# Substitutions in a nanobody against a Colwelliaceae phospholipid transport protein

The surface this nanobody covers is built mostly from helices, with a few loop residues alongside. It mixes leucines, alanines and a tryptophan with polar groups and charges of both signs. It belongs to the phospholipid transport system transporter-binding protein from Colwelliaceae, and the sequence here may be one domain of that protein.

Target sequence: MIKVQQTEQSAVFNGALTRATITRSFDKQYRKLVDQKAITLDLAKVSQIDTAGLAWILLLIELAASKDCDIKLVNLPDDLLKLAKLSAVADLLPIEHS

The binder is a nanobody of 122 residues, a single antibody domain whose framework carries three binding loops, CDR1, CDR2 and CDR3.

Starting design: EVQLVESGGGVVQPGGSLRLSCAASGFGEPPLIMYWYRQAAGIERELIASISYDGNTKYVDSVKGRFTISRDNSENTMYLQMNSLRAEDTGLYYCASIGFDSSENDYADLYWGQGTLVTVSS

Predicted structure:
Amino acid sequence: MIKVQQTEQSAVFNGALTRATITRSFDKQYRKLVDQKAITLDLAKVSQIDTAGLAWILLLIELAASKDCDIKLVNLPDDLLKLAKLSAVADLLPIEHS
Amino acid sequence: EVQLVESGGGVVQPGGSLRLSCAASGFGEPPLIMYWYRQAAGIERELIASISYDGNTKYVDSVKGRFTISRDNSENTMYLQMNSLRAEDTGLYYCASIGFDSSENDYADLYWGQGTLVTVSS
């Protein structure tokens, strides 16, 4: 299960970001997060992530770039960083520096 | 089934040129972005260039001015024109992309080709 709590320019992801939760319906609904000038994705409450979750985050980053949306990631789970390094895409992640 | 198939690798002398191709198939929609990576022996893959569906390109400093990435959206094919090749450009060149398989139950994933070998030697 995954829940997304959206506030002004922030989205908190609570639950699993996996192949089981990242459906076409989920994607169509939450691609809209980048339809604004800036968005912060807060991943502190992400309990599980796999390569489908990573791929969807990267897709969102690319969509944000095409729409001139300033996207940032905060509170990345260790599993996400590990998957990104193993998949040679860690440099693509816009991690917020304090 | 998504497939990325690289071609065009070979052996070339320093200062020479090669053109790589990556044919993409099986995506439900054209991928928003495609990448070229390379991997020299004993080191990790590195991103060298990217191109969006809209034609926006990015390059790492080590290849700027020598390599040109392009894409033909009608043939769903990406290219890498490599000029002024150097010995340090030797390696396995991979195509990568992010997208959805064409099936109704597809999920976003990161897809890789098998690689095409480029050898720059005298």

Residues are numbered sequentially along each chain rather than by an antibody scheme. Every structure and binding effect below comes from computation, not measurement, and may be mistaken. Each trial makes one substitution in the running best, initially the starting design, and is compared with it.

## Trial 1: N56→R

The binder's N56, in CDR2, has no consistent contact with the target. Replacing it with arginine is predicted to be strongly beneficial, and the variant becomes the running best.

R56 forms a salt bridge with target E62 and rests against target A65, though binder A108 loses its packing against target W56. The likely explanation is reach combined with charge: arginine is long enough to bring a positive group to the glutamate.

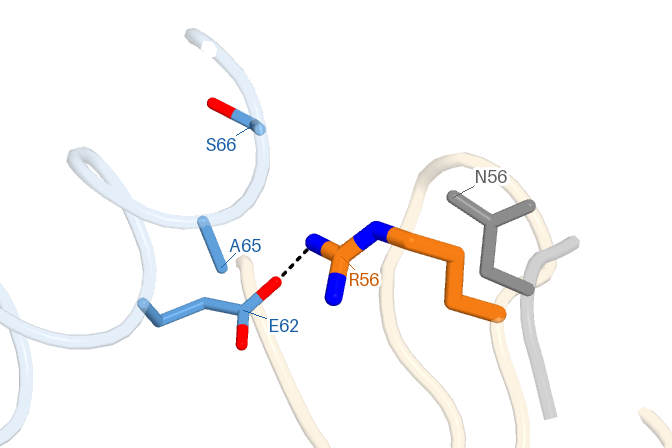
N56→R near target E62, A65 and S66, with the old side chain in gray, the new one in orange and target residues in blue. In every panel, a dashed line is a polar contact in that particular model; only those that persist from model to model count as bonds in the text.

## Trial 2: I98→R

In CDR3, binder I98 lies against target L58 and L59. An arginine here is predicted to be strongly deleterious, so isoleucine stays.

The prediction settles on no reliable arrangement, which leaves no new contacts to inspect. Plausibly, the leucines offer a charged group nothing to replace the water it would have to shed.

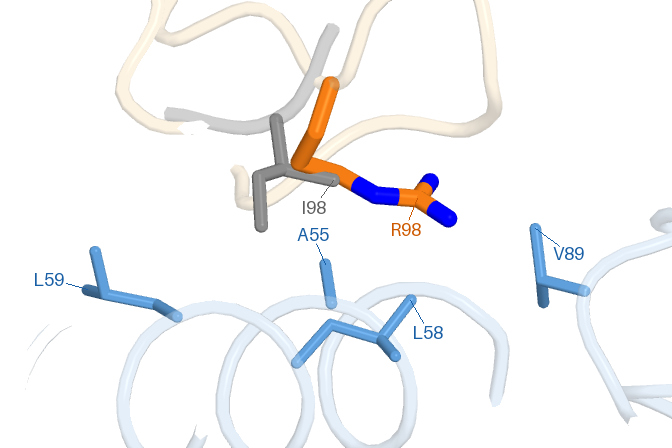
I98→R beside target A55, L58, L59 and V89.

## Trial 3: I98→M

Methionine now replaces the same isoleucine next to target L58 and L59. The predicted effect is neutral, and the running best is unchanged.

M98 keeps contact with both leucines and also meets target A55. A flexible, nonpolar chain can apparently adapt to this patch, although the added contact brings no clear advantage.

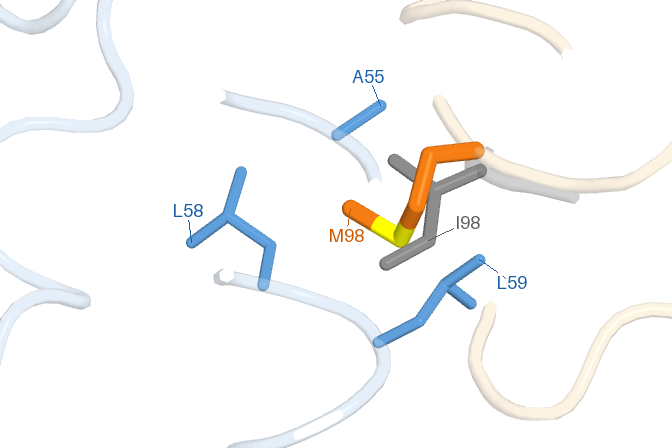
I98→M with target A55, L58 and L59.

## Trial 4: I33→K

Binder I33, in CDR1, leans on target E62. Its substitution by lysine is predicted to be deleterious and is not kept.

K33 still lies along E62 and adds a salt bridge to it, while binder S52 gains a hydrogen bond to the same glutamate. These contacts do not explain the loss. With binder R56 already paired to E62, another positive charge may not repay the cost of partial burial.

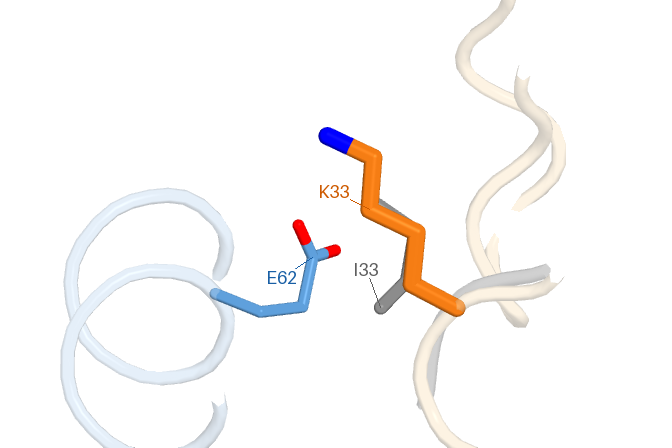
I33→K next to target E62.

## Trial 5: L110→H

This trial puts histidine in place of the CDR3 residue L110, which contacts target V89. The change is predicted to be deleterious, and leucine remains.

H110 only grazes target A55, L58, S87 and V89. Elsewhere, binder L47 gains contact with target L92, and binder L32 loses it with target L63. A polar ring probably suits these largely nonpolar surroundings less well than an aliphatic chain.

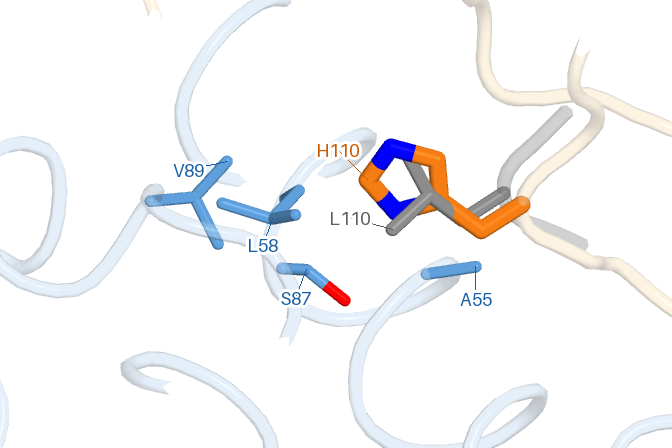
L110→H among target A55, L58, S87 and V89.

## Trial 6: E29→A

The binder's E29, in CDR1, forms salt bridges with target R24 and R31. Trimming it to alanine is predicted to be neutral, so the running best keeps E29.

A29 makes no lasting contact with the target. The salt bridges therefore seem to contribute little, as often happens when water competes for the charged groups.

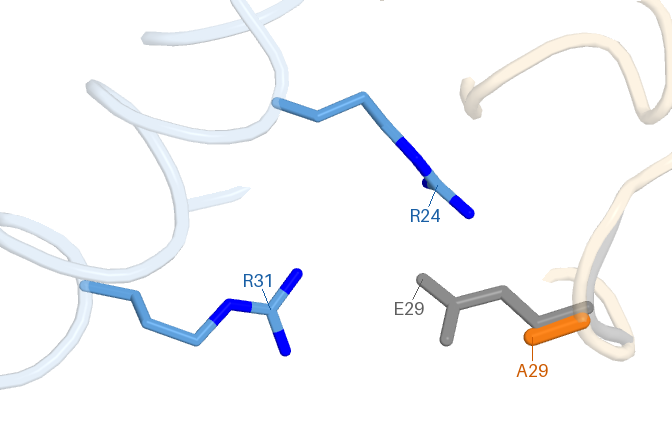
E29→A with target R24 and R31.

## Trial 7: L32→N

Asparagine replaces binder L32, a CDR1 residue nestled against target L59 and L63. The prediction is deleterious, and the substitution is dropped.

N32 merely brushes target L59, E62 and L63. The likely cost is the loss of leucine-to-leucine packing, which a smaller, polar amide cannot supply.

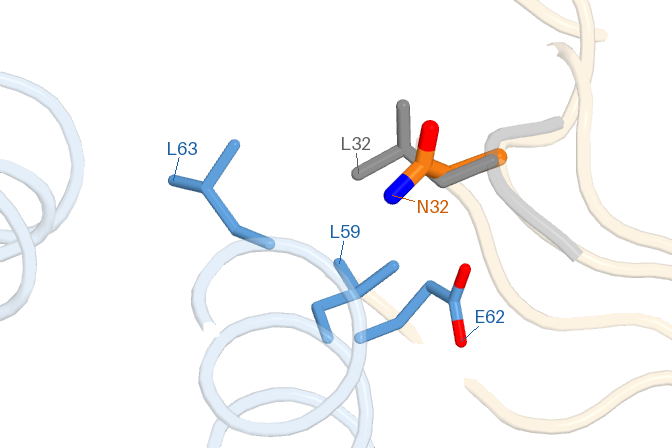
L32→N near target L59, E62 and L63.

## Trial 8: I98→L

Binder I98, against target L58 and L59, changes to its isomer leucine. This is predicted to be deleterious, leaving I98 in place.

L98 meets target A55, L58 and L59, just as methionine does, and binder S52 gains a hydrogen bond to target E62. Contacts alone cannot account for the outcome. Shape may matter: leucine branches farther from the backbone than isoleucine and could fit awkwardly where unbranched methionine can adjust.

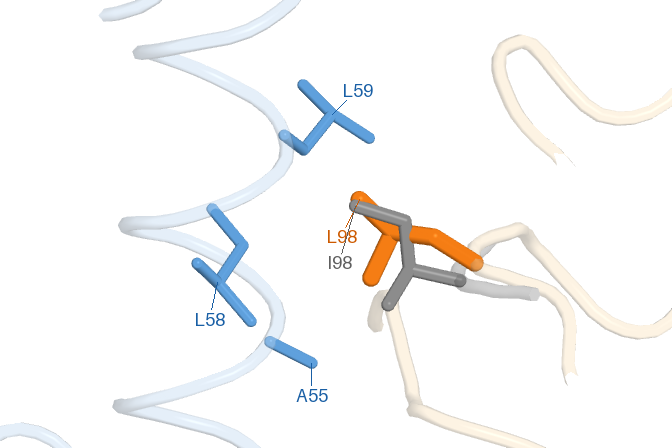
I98→L beside target A55, L58 and L59.

## Trial 9: D106→T

In CDR3, binder D106 sits against target T23 and R24, and its backbone hydrogen-bonds to the backbone of R24. Threonine is predicted to be neutral here and is not carried forward.

T106 has only glancing contact with target I22, T23 and R24, while binder A108 regains its packing against target W56. Either the aspartate contributes little or the change nearby compensates.

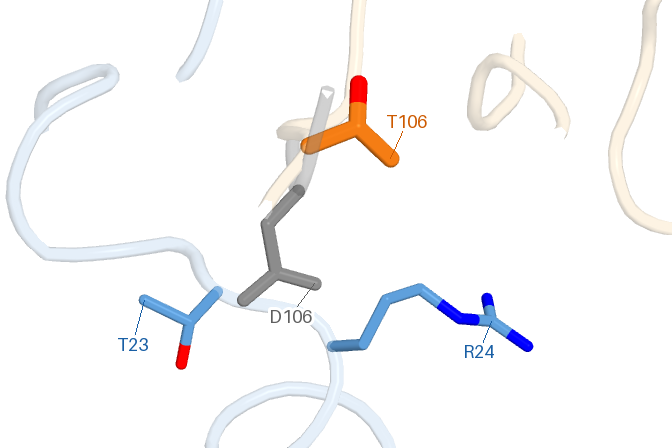
D106→T with target T23 and R24.

## Trial 10: S52→N

The small CDR2 residue S52 is just within reach of target E62. Enlarging it to asparagine is predicted to be deleterious, so serine is retained.

N52 makes only faint contact with target E62 and S66. Binder R56 loses its salt bridge to E62 and trades its packing against target A65 for a hydrogen bond to that residue's backbone. Binder D109 also loses a hydrogen bond to target T51. The larger side chain seems to disturb other interactions while adding little of its own.

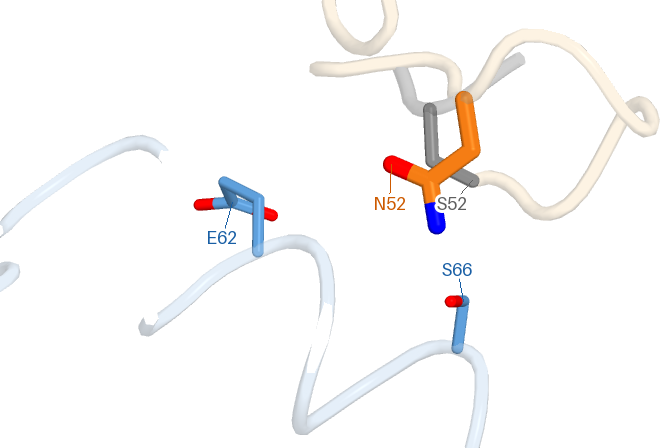
S52→N near target E62 and S66.

## Trial 11: I33→L

Leucine takes the place of binder I33 alongside target E62. The substitution is predicted to be deleterious and is set aside.

L33 also rests on E62, and binder L47 gains contact with target L92, so no lost interaction explains the result. Since both lysine and leucine fall short, the position may favor isoleucine's branching close to the backbone.

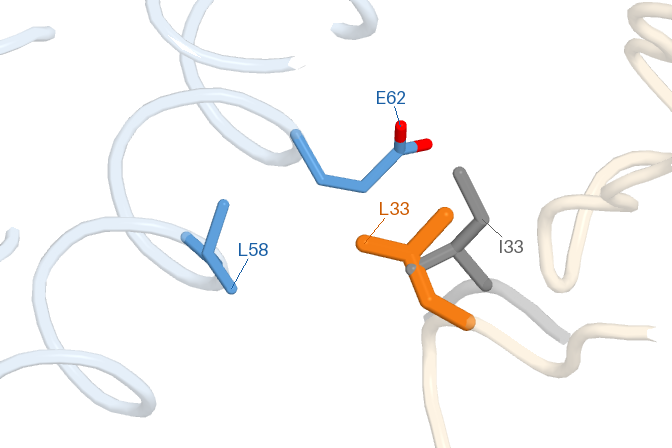
I33→L with target L58 and E62.

## Trial 12: A108→F

In the running best, the CDR3 residue A108 only skims target A52, A55, W56 and L59. Phenylalanine at this position is predicted to be beneficial, and it joins R56 in the new running best.

F108 settles against target I22, A55, W56 and L59, probably filling hydrophobic space that a methyl group leaves open. Other contacts shift too: binder L47, R56 and F100 pick up target L92, S66 and T23, respectively, while binder F100 lets go of target L59 and binder Y107 of target A52.

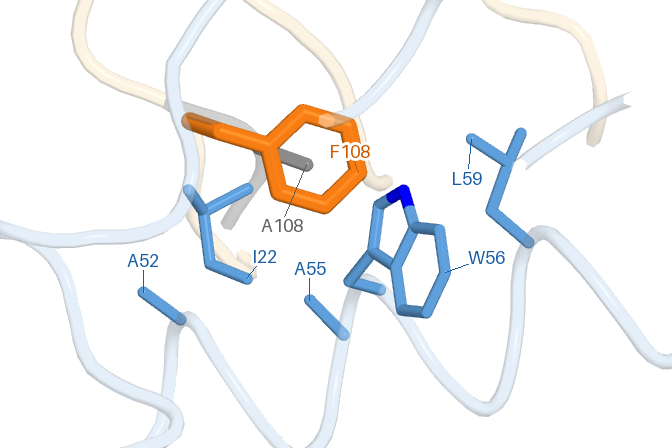
A108→F among target I22, A52, A55, W56 and L59.

## Trial 13: Y107→E

The neighboring binder residue, Y107, lies against target R19. A change to glutamate is predicted to be neutral, and tyrosine stays.

E107 hardly reaches R19, which instead forms a salt bridge with binder D109. The ring appears dispensable, and placing an acid near an arginine does not guarantee that they pair.

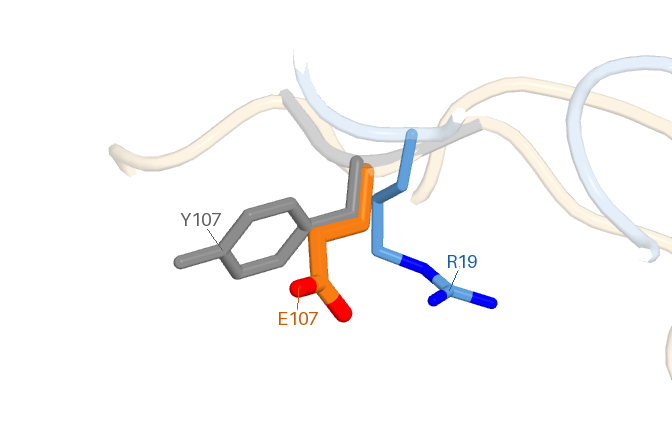
Y107→E next to target R19.

## Trial 14: L110→I

Binder L110, now in only light contact with target T51, A55 and S87, becomes isoleucine. The predicted outcome is neutral, so the running best keeps leucine.

I110 sits just as loosely beside target T51 and A55. Together with the histidine result, this suggests that aliphatic character matters more here than exact shape.

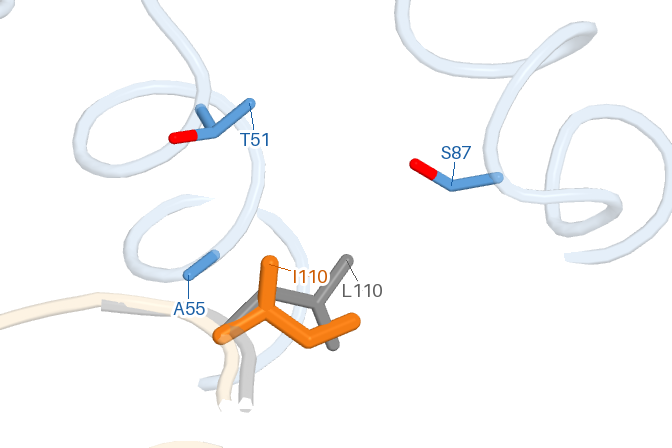
L110→I near target T51, A55 and S87.

## Trial 15: D109→F

The CDR3 residue D109 fits against target T51 and A52, hydrogen-bonding to T51 and to the backbone of A52. Swapping in phenylalanine is predicted to be strongly deleterious, and aspartate is retained.

F109 gives up those interactions and lies against target R19 instead. The aspartate probably anchors the loop at a compact polar site, a role that a bulky ring without hydrogen-bonding groups cannot fill.

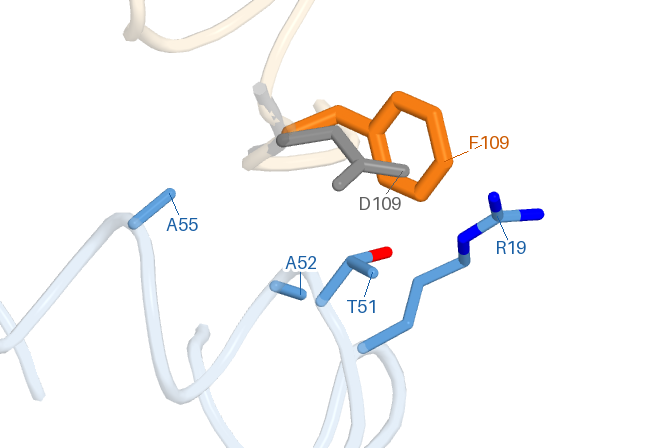
D109→F with target R19, T51, A52 and A55.

## Trial 16: F100→W

Binder F100, in CDR3, contacts target T23, R24 and D27. Tryptophan is predicted to be beneficial, giving a new running best that also carries R56 and F108.

W100 keeps those partners and extends to target I22. Binder S52 gains a hydrogen bond to target E62, and binder D109 a salt bridge with target R19. The broader ring likely covers this stretch more fully, though the polar gains elsewhere may contribute.

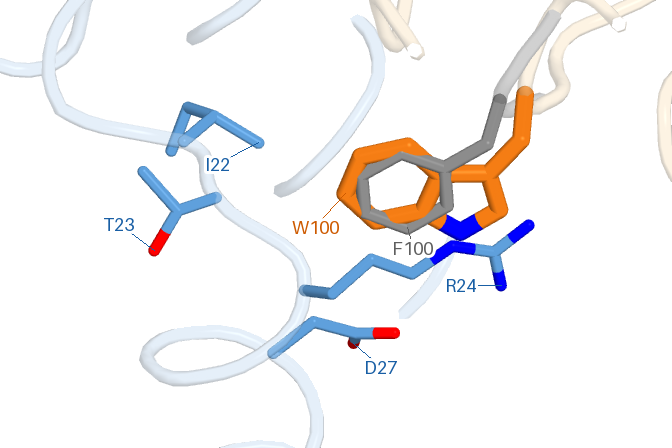
F100→W beside target I22, T23, R24 and D27.

## Trial 17: D106→S

Binder D106 now rests against target R24 and forms a salt bridge with it. Substituting serine is predicted to be neutral, and D106 remains.

S106 scarcely meets R24, and binder F108 loses its packing against target I22. As with threonine, removing the charge has little apparent cost, which suggests this salt bridge is not essential.

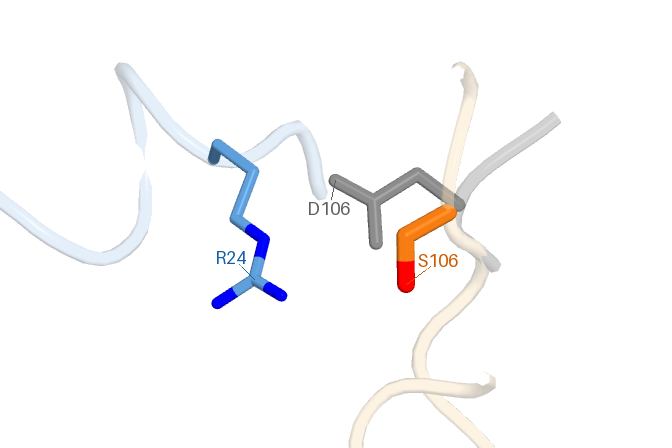
D106→S next to target R24.

## Trial 18: E29→D

Binder E29, paired with target R24 in a salt bridge, is shortened to aspartate. The prediction is neutral, and the substitution is not adopted.

D29 preserves the salt bridge. Because alanine is also tolerated, the simplest reading is that this position depends little on either length or charge.

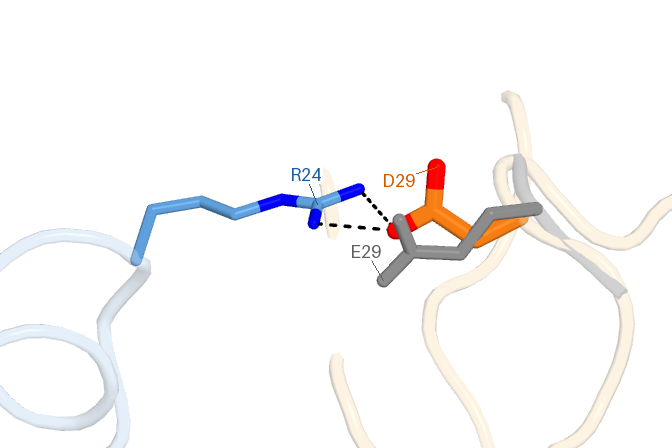
E29→D with target R24.

## The overall best: N56→R/F100→W/A108→F

The best design carries N56→R/F100→W/A108→F, a combination predicted to be strongly beneficial relative to the start, and its interface is modelled with confidence.

Final design: EVQLVESGGGVVQPGGSLRLSCAASGFGEPPLIMYWYRQAAGIERELIASISYDGRTKYVDSVKGRFTISRDNSENTMYLQMNSLRAEDTGLYYCASIGWDSSENDYFDLYWGQGTLVTVSS

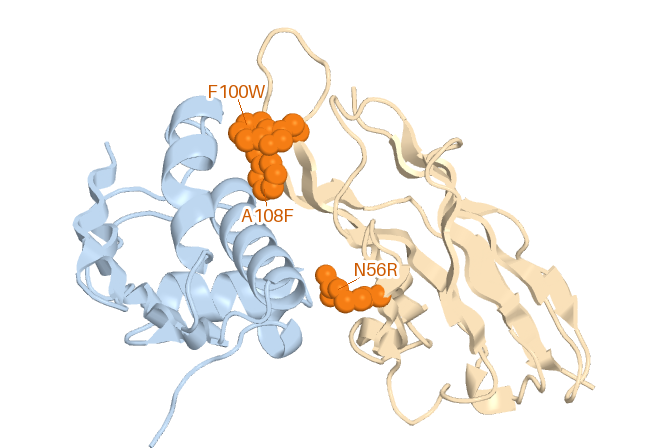
The whole final complex, with the target in pale blue, the binder in pale orange and the side chains of N56→R/F100→W/A108→F as orange spheres.

## What this target wants from a binder

The predictions favor well-fitted nonpolar side chains over the target helix bearing A55, W56, L58, L59 and L63. On the binder, that means phenylalanine at 108, leucine at 32, and isoleucine or methionine at 98, with leucine or isoleucine nearby at 110. Tryptophan at binder position 100 extends the coverage to target I22, T23, R24 and D27. Binder Y35, Y37, L47 and W112 cover target A88 and L92, but no trial tests their importance.

Two polar sites also stand out. At target E62, the predictions favor arginine at binder position 56, accompanied by isoleucine at 33 and a small serine at 52. At target T51 and A52, they favor keeping the hydrogen-bonding aspartate at binder position 109. Binder positions 29, 106 and 107, which face target arginines, tolerate every substitution tried.

The predictions argue against charged or polar groups at binder positions 32, 98 and 110, extra bulk at 52, lysine at 33 and an aromatic ring in place of D109. Even leucine is disfavored at 33 and 98, where a side chain seems to need a suitable shape as well as suitable chemistry.